A leucine in a loop of S-adenosylmethionine decarboxylase proenzyme, from Myxococcota, marks the site on this target. The starting minibinder, 72 residues long, lays its third helix over that leucine and its first against a neighbouring pair of target helices.

Target sequence: MVGTRGRHLVVEYHGCKSTHLDDQAFIRELLCEAAEAAGATVLAVHVHGFEPQGVAGVAVLAESHLSIHTWPEVGYVAADLYTCGDCVPQRAHDVLVAALQAQRCEVMELARGVPGGERSLGLVRLHTENLEPPRVFSRPVAVSEVASADQPEAADARADEAASSASRSRS

Starting binder: MSFPKLIRKYVEVIDRLAELAREAKTEEEKEKVRRLLEAAIEYFEEKSKDPKEYWLAAILVALRRVLAELDQ

Structure prediction before any mutation:
Amino acid sequence: MVGTRGRHLVVEYHGCKSTHLDDQAFIRELLCEAAEAAGATVLAVHVHGFEPQGVAGVAVLAESHLSIHTWPEVGYVAADLYTCGDCVPQRAHDVLVAALQAQRCEVMELARGVPGGERSLGLVRLHTENLEPPRVFSRPVAVSEVASADQPEAADARADEAASSASRSRS
Amino acid sequence: MSFPKLIRKYVEVIDRLAELAREAKTEEEKEKVRRLLEAAIEYFEEKSKDPKEYWLAAILVALRRVLAELDQ
């Protein structure tokens, strides 16, 4: 039987410290790895760069999609993480939040394509995730603060070291 | 390996820990999983003190979520 049921996360990523928000190759790879984490099969990926900056990207999945839009100048990213079947979009979100180095996320989860009832759409939850320990002070996510974010090579090296530590049992 | 791929592997490890937590039935099993989670959290808390490692904040949130679920 063809199932229409899916899970859809609509996510706002705020205060993103990644220096790669305008890097089309980075965004393309990020979509692929997020889809893989969710257990989805990627059929196609398209990314587009905007002037003066910003990237839009979409990964077409076997039964759904992931999409992303970035605003490097303010450290904001909007994403759609829509998966069907046995996929787990939370895992895609986990990849994105870490890779984008978001300080705060707003997450809305929807149930989609539910057959046989009055509604095929349902709100599961809406919540905020705070990733910056000392929040408390309201200050703008200024472009100047974003511009001083980490270099990719340094982040990759540290991430490799940490991963080796955490995943030692895989070898 | 690229940074996005490295993060995916972390997410896979956390997911496996979450599986172990859901499958733990005896107090001995739960204690083993708890020790693993606490060790990982302690390790990443220390590393996350470096502002350049802020991405680990997301990893810590995920690990703490699994630990909280274990005590259910």

All structures and outcomes here are computed, and no experiment backs them. Mutations are always in the binder, and each variant is made from the running best, initially the starting design.

## Variant 1: position 9

The predicted change in binding for Lys9 to Glu is negligible. Neither side chain, on the first helix, holds a steady target contact, which probably explains why the charge reversal is tolerated. The pose shifts, but the running best stands.

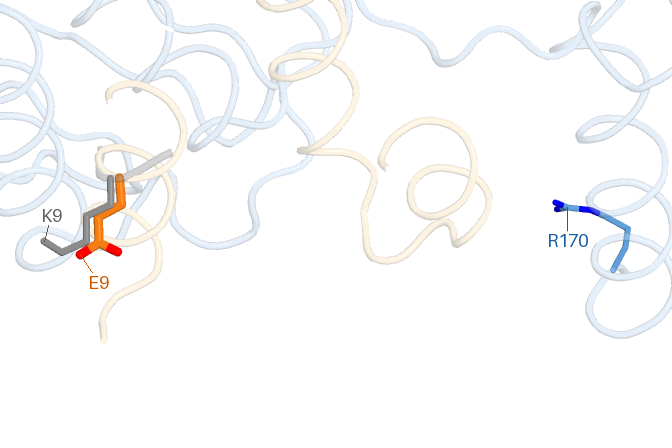
Lys9 to Glu near target Arg170, with the old side chain gray, the new one orange and target residues blue. The close-ups each come from a single predicted structure, whose polar contacts are dashed; some don't hold up in repeat predictions, and the text doesn't count them.

## Variant 2: position 3

With Phe3 to Tyr, the modelled complex weakens. Phe3, early in the first helix, rests against target Ala159, whereas Tyr meets target Phe26 in a different pose. The added hydroxyl may favor a less suitable placement.

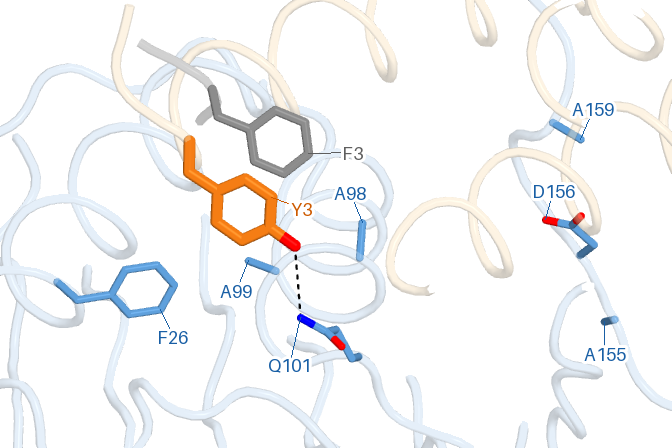
Phe3 to Tyr, with target Phe26, Ala98, Ala99 and Ala159.

## Variant 3: position 55

As a result of Trp55 to Arg, much predicted affinity is lost. Trp55, on the third helix, covers target Ala98, Gln101 and Ala159, and the variant has no reliable placement. A flexible, charged chain is probably a poor substitute for that broad ring.

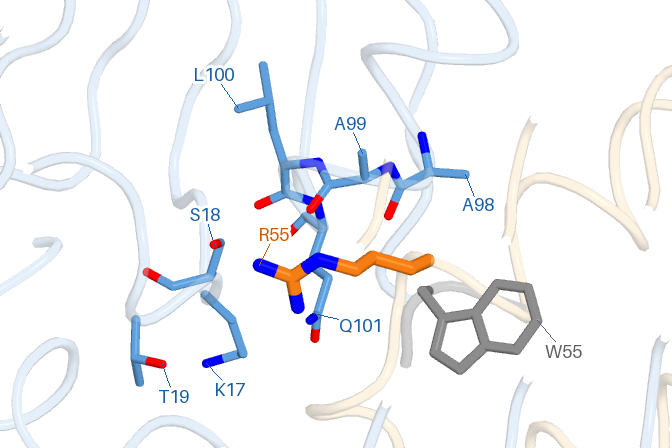
Trp55 to Arg laid onto the earlier pose, near target Ala98, Ala99 and Gln101.

## Variant 4: positions 56 and 57

Introduced together, Leu56 to Ala and Ala57 to Tyr improve predicted affinity. Position 56 makes no lasting contact either way. Ala57 reaches only target Leu131, while Tyr extends along that loop to Glu132, Pro133 and Pro134. The pose shifts, and binder Arg65 loses its salt bridge to target Asp94. Wider loop coverage may help, though neither mutation is tested alone. Both enter the running best.

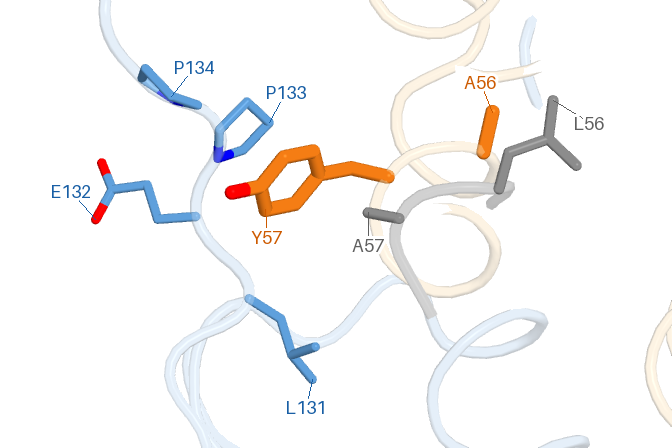
Ala57 to Tyr and Leu56 to Ala, by the target loop from Leu131 to Pro134.

## Variant 5: position 54

If Tyr54 becomes Phe, predicted binding stays about the same. The hydrogen bond to the target Leu131 backbone goes, but the ring still lies against target Lys17, Gln101, Gln103 and Pro133 and adds Glu132. Binder Tyr57 slips off target Pro134. The hydroxyl appears dispensable, though the running best keeps Tyr.

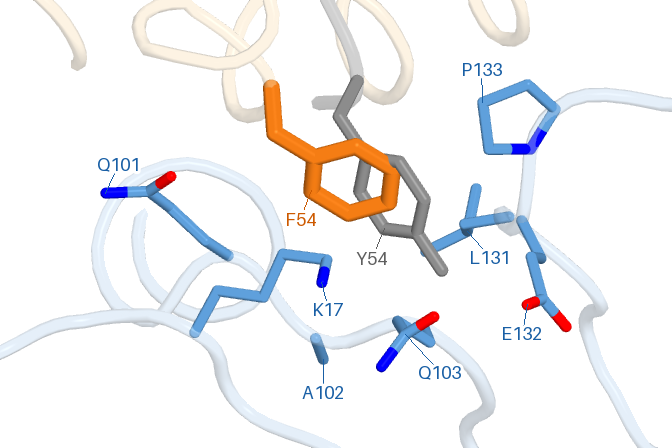
Tyr54 to Phe, with target Lys17, Gln101, Gln103 and Leu131.

## Variant 6: positions 6, 15 and 52

The variant with Leu6 to Gln, Asp15 to Glu and Lys52 to Arg falls far below the running best in predicted binding. Beforehand, Leu6 grazes target Pro152 and Ala155, Asp15 forms a salt bridge with target Arg91, and loop residue Lys52 touches target Glu145. No dependable pose emerges, despite the conserved charges, and the cause cannot be isolated.

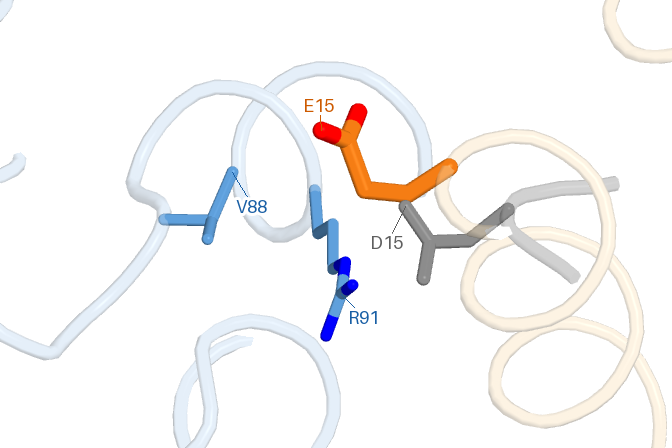
Asp15 to Glu, with target Val88 and Arg91.

## Variant 7: position 57

For Tyr57 to Ile, the computed change in binding is an increase. In a shifted pose, Ile keeps target Leu131 and Pro133 but gives up Glu132 and Pro134. A compact aliphatic group may fit these nonpolar side chains better, so fit seems to matter more than reach. Ile57 joins the running best.

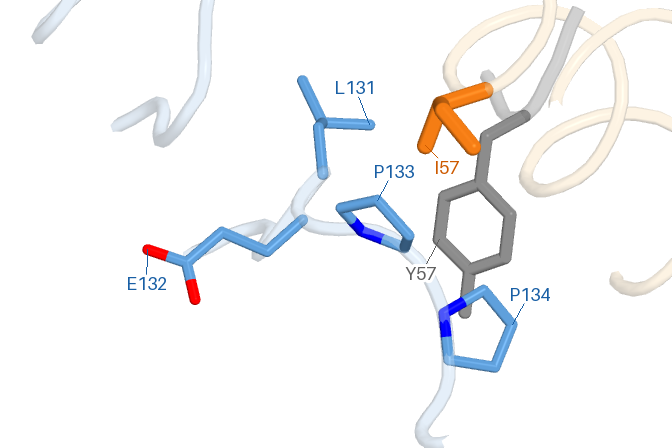
Tyr57 to Ile, against target Leu131, Glu132, Pro133 and Pro134.

## Variant 8: position 8

Owing to Arg8 to Met, the predicted complex weakens sharply. Met retains contact with target Glu33, Glu36 and Ala37 and adds Val95, but cannot form the salt bridge to Glu33. As the pose shifts, binder Lys5 pairs with both glutamates, binder Glu12 comes unfavorably close to Glu36, and binder Arg16 and Tyr43 leave target Arg170 and Ala159, respectively. This acidic patch appears to need positive charge at position 8 itself.

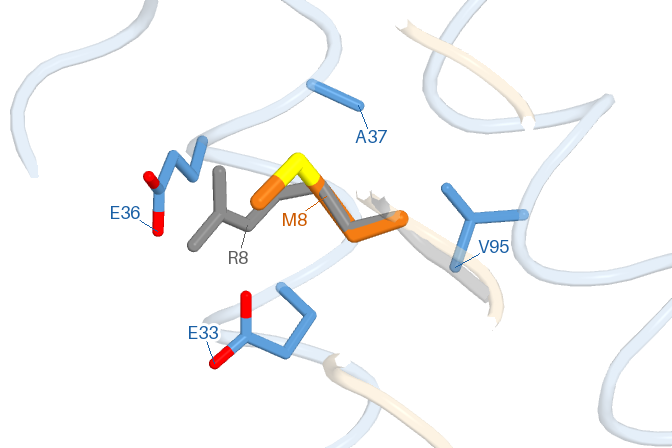
Arg8 to Met, with target Glu33, Glu36, Ala37 and Val95.

## Variant 9: position 20

With Leu20 to His, predicted affinity is neither gained nor lost. Leu20, late in the first helix, only brushes target Arg170, and His has no stable partner. The pose shifts and binder Arg16 also leaves Arg170, removing both packing and a like-charge encounter. This edge seems to contribute little, and the running best stands.

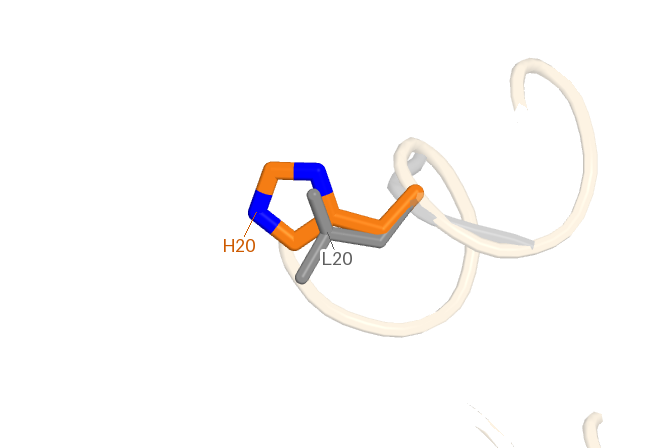
Leu20 to His, with the old binder laid onto the new pose and no target residue close enough to draw.

## Variant 10: positions 5 and 65

Lys5 to Arg and Arg65 to Ile together give a severely compromised predicted affinity, with no trustworthy pose. In the running best, Lys5 lies against target Glu33, and Arg65, on the third helix, forms salt bridges with target Asp94 and Glu129. Ile cannot make these, a plausible cause, although variant 4 improves while losing the Asp94 bridge and Arg5 may also contribute.

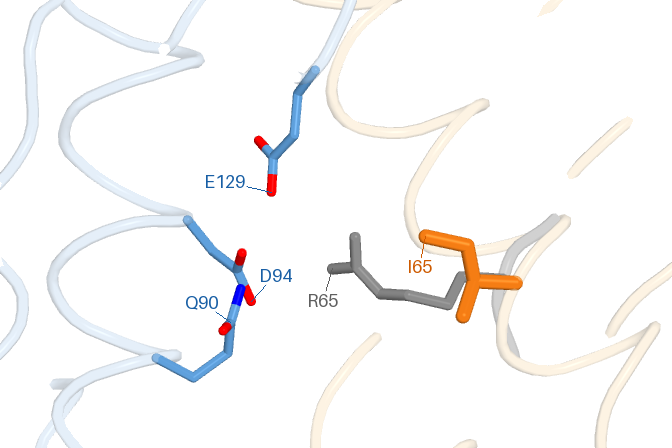
Arg65 to Ile laid onto the earlier pose, with target Gln90, Asp94 and Glu129.

## Variant 11: positions 41, 54 and 57

If Ile41 becomes Ser, Tyr54 becomes Phe and Ile57 becomes Arg, binding is expected to improve. Position 41, on the second helix, has no steady target contact before or after. Phe54 gives up hydrogen bonds to the backbone of target Leu131 and Glu132, and trades packing against Pro133 for Leu131. Arg57 now hydrogen-bonds to the Leu131 backbone while keeping contact with Pro133. It may be taking over the polar role of Tyr54, but the credit cannot be divided. All three mutations are carried forward.

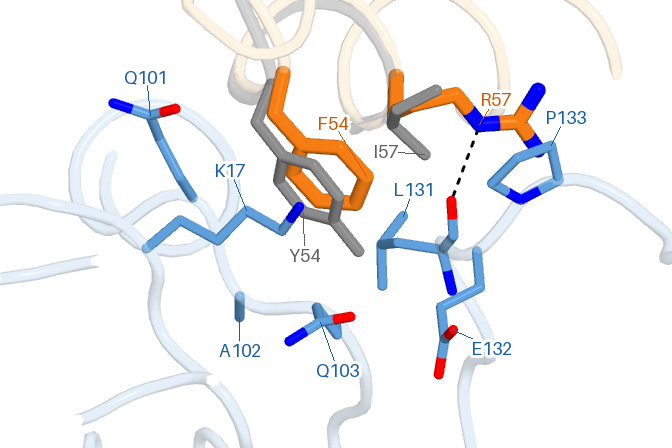
Tyr54 to Phe and Ile57 to Arg near target Gln103, Leu131 and Pro133, with the old binder laid onto the new pose.

## Variant 12: positions 11, 52 and 57

Combining Val11 to Gln, Lys52 to Tyr and Arg57 to Phe leaves predicted binding far short of the running best, with no clear docking. Val11 had fitted against target Arg91, Asp94 and Val95, while Lys52 only skimmed target Gln101. Gln may be too long or polar for that helix contact, and Phe cannot supply the hydrogen bond of Arg57. Either could matter.

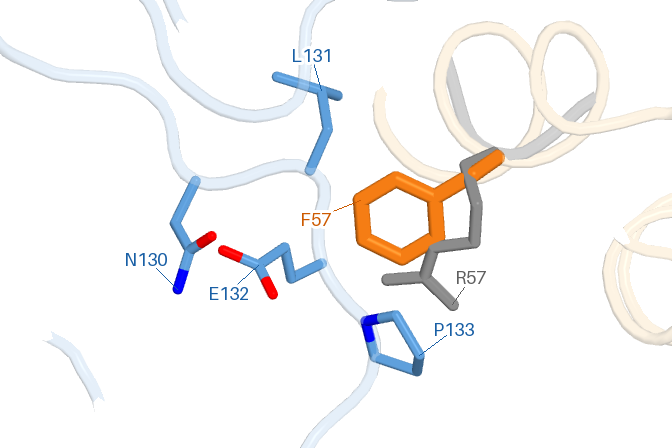
Arg57 to Phe laid onto the earlier pose, by the target loop from Asn130 to Pro133.

## Variant 13: positions 11, 15 and 58

For Val11 to Lys, Asp15 to Gln and Ala58 to Trp, the predicted change in binding is a large decrease. No convincing pose is found, so the explanations are tentative. Lys brings positive charge near target Arg91 just as Gln removes the salt bridge to it. Trp may also crowd target Val97 and Ala98, against which Ala58 sits.

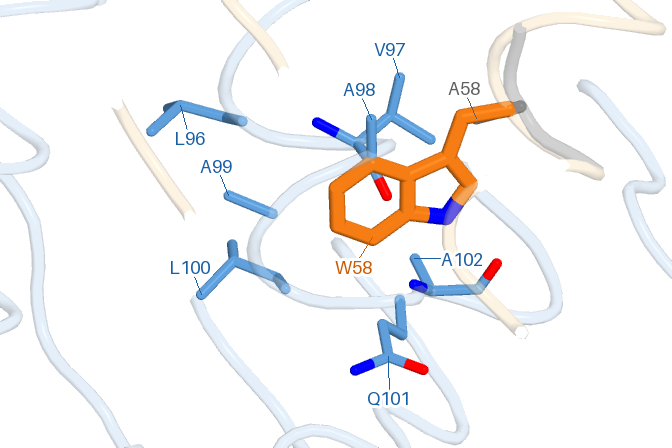
Ala58 to Trp laid onto the earlier pose, with target Val97, Ala98 and Gln101.

## Variant 14: positions 53, 54 and 55

Owing to Glu53 to Lys, Phe54 to Tyr and Trp55 to Tyr, the computed complex weakens. Loop position 53 stays without a regular partner. In a shifted pose, Tyr54 trades packing against target Leu131 for a hydrogen bond to its backbone, and Tyr55 touches target Ala98 as well as Gln101. These contacts do not explain the decline.

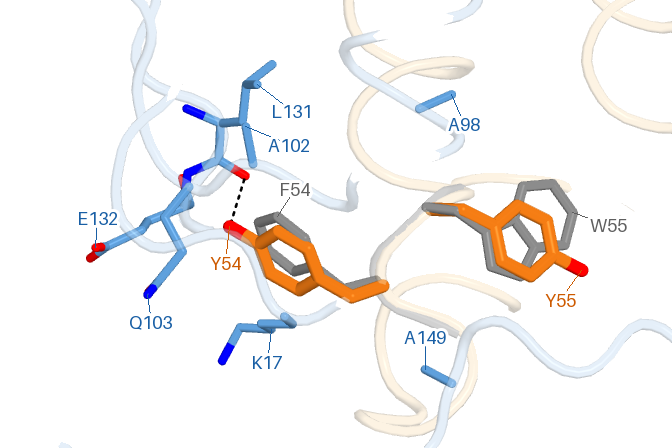
Phe54 to Tyr and Trp55 to Tyr near target Lys17, Ala98 and Leu131, with the old binder laid onto the new pose.

## Variant 15: positions 4 and 55

As a result of Pro4 to Leu and Trp55 to Arg, predicted affinity drops steeply and the pose is unresolved. Pro4 had nestled among target Phe26, Glu29, Leu30 and Glu33, with Trp55 against target Gln101. Arg55 alone is damaging in variant 3, so little can be concluded about Leu4.

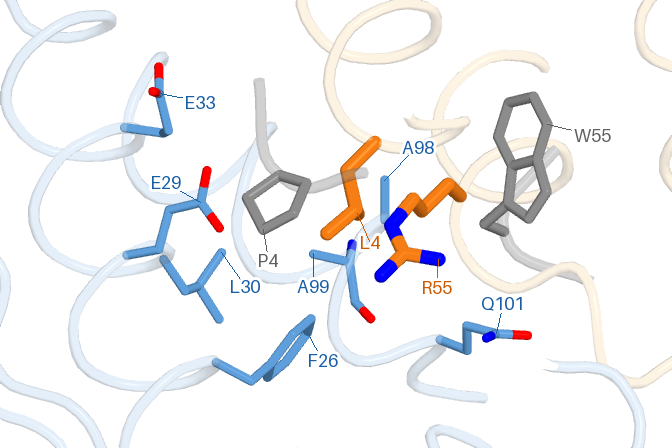
Pro4 to Leu and Trp55 to Arg laid onto the earlier pose, with target Phe26, Leu30, Glu33 and Gln101.

## Variant 16: positions 55, 57 and 58

Introduced together, Trp55 to Arg, Arg57 to Asp and Ala58 to Gly greatly reduce predicted affinity, leaving no credible pose. Arg55 could again suffice. In addition, Asp cannot donate the side-chain hydrogen bond to target Leu131, and Gly removes the methyl group facing target Val97 and Ala98 and may loosen the helix.

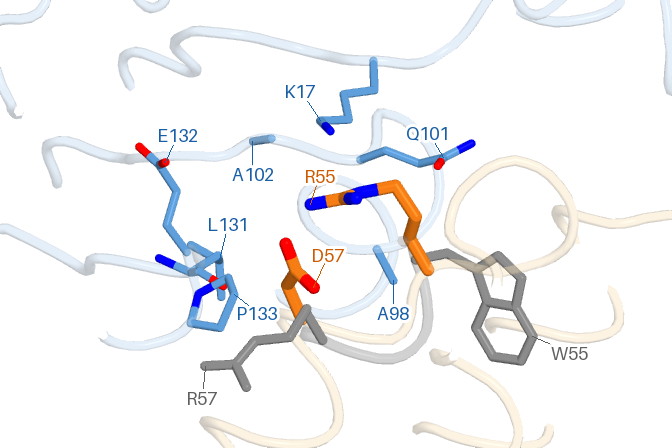
Arg57 to Asp and Trp55 to Arg laid onto the earlier pose, with target Gln101, Leu131 and Pro133.

## Variant 17: positions 5 and 57

If Lys5 becomes Phe and Arg57 becomes Trp, predicted binding is much poorer. Phe5 still touches target Glu33, but without a complementary charge. Trp57 keeps the hydrogen bond to the target Leu131 backbone and spreads from Leu131 to Pro134, while the pose shifts and binder Phe54 loses Leu131. Lost charge or excess bulk may be responsible, and wider contact does not compensate.

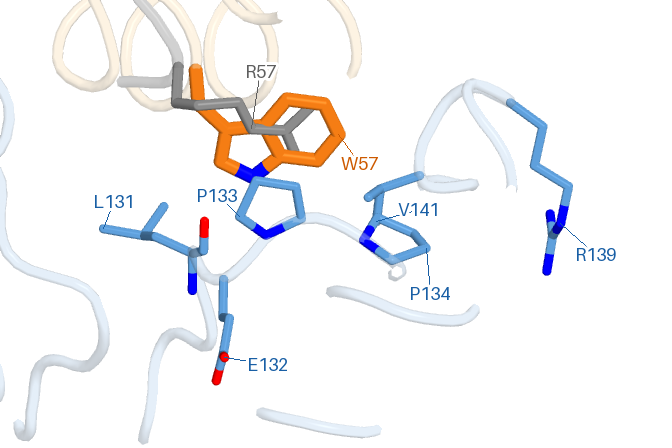
Arg57 to Trp, along the target loop from Leu131 to Pro134.

## What the target wants

The best design overall is variant 11, which carries Ile41 to Ser, Tyr54 to Phe, Leu56 to Ala and Ala57 to Arg. Its predicted binding is far better than the start's, and its interface is modelled with confidence.

Final binder: MSFPKLIRKYVEVIDRLAELAREAKTEEEKEKVRRLLEAASEYFEEKSKDPKEFWARAILVALRRVLAELDQ

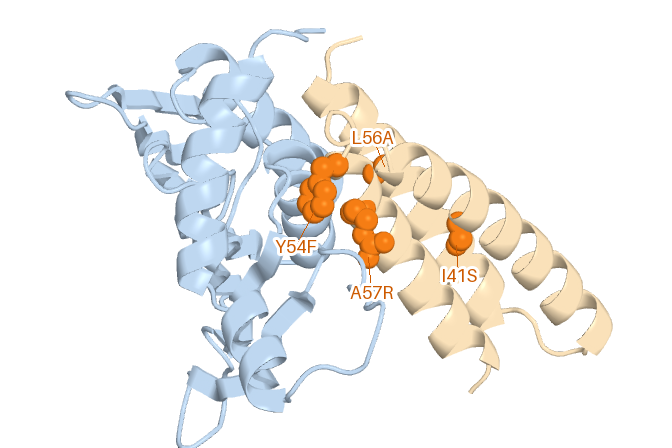
The final complex, with the target pale blue, the binder pale orange and side chains that differ from the start as orange spheres.

On the binder's first helix, the predictions favor Phe3 over Tyr, and Arg8 facing target Glu33 and Glu36. Pro4, Ile7 and Val11 provide nonpolar packing against the target helices, while Lys5 meets target Glu33 and Asp15 pairs with target Arg91. These are sensible to retain, though none is tested alone.

On the third helix, the predictions favor an aromatic ring at 54, with the hydroxyl optional, and Trp55 against target Gln101. At 57, Ile does better than Tyr against target Leu131 and Pro133, and the best combination uses Arg to hydrogen-bond to that loop's backbone. The best design also keeps a small Ala58 against target Val97 and Ala98, a nonpolar Val61 on Leu131, and Arg65 paired with target Asp94.

Binder positions 9 and 20 tolerate the changes tried. The clearest things to avoid are Arg at 55, losing the positive charge at 8, and assuming that a larger ring or extra contacts will raise predicted affinity.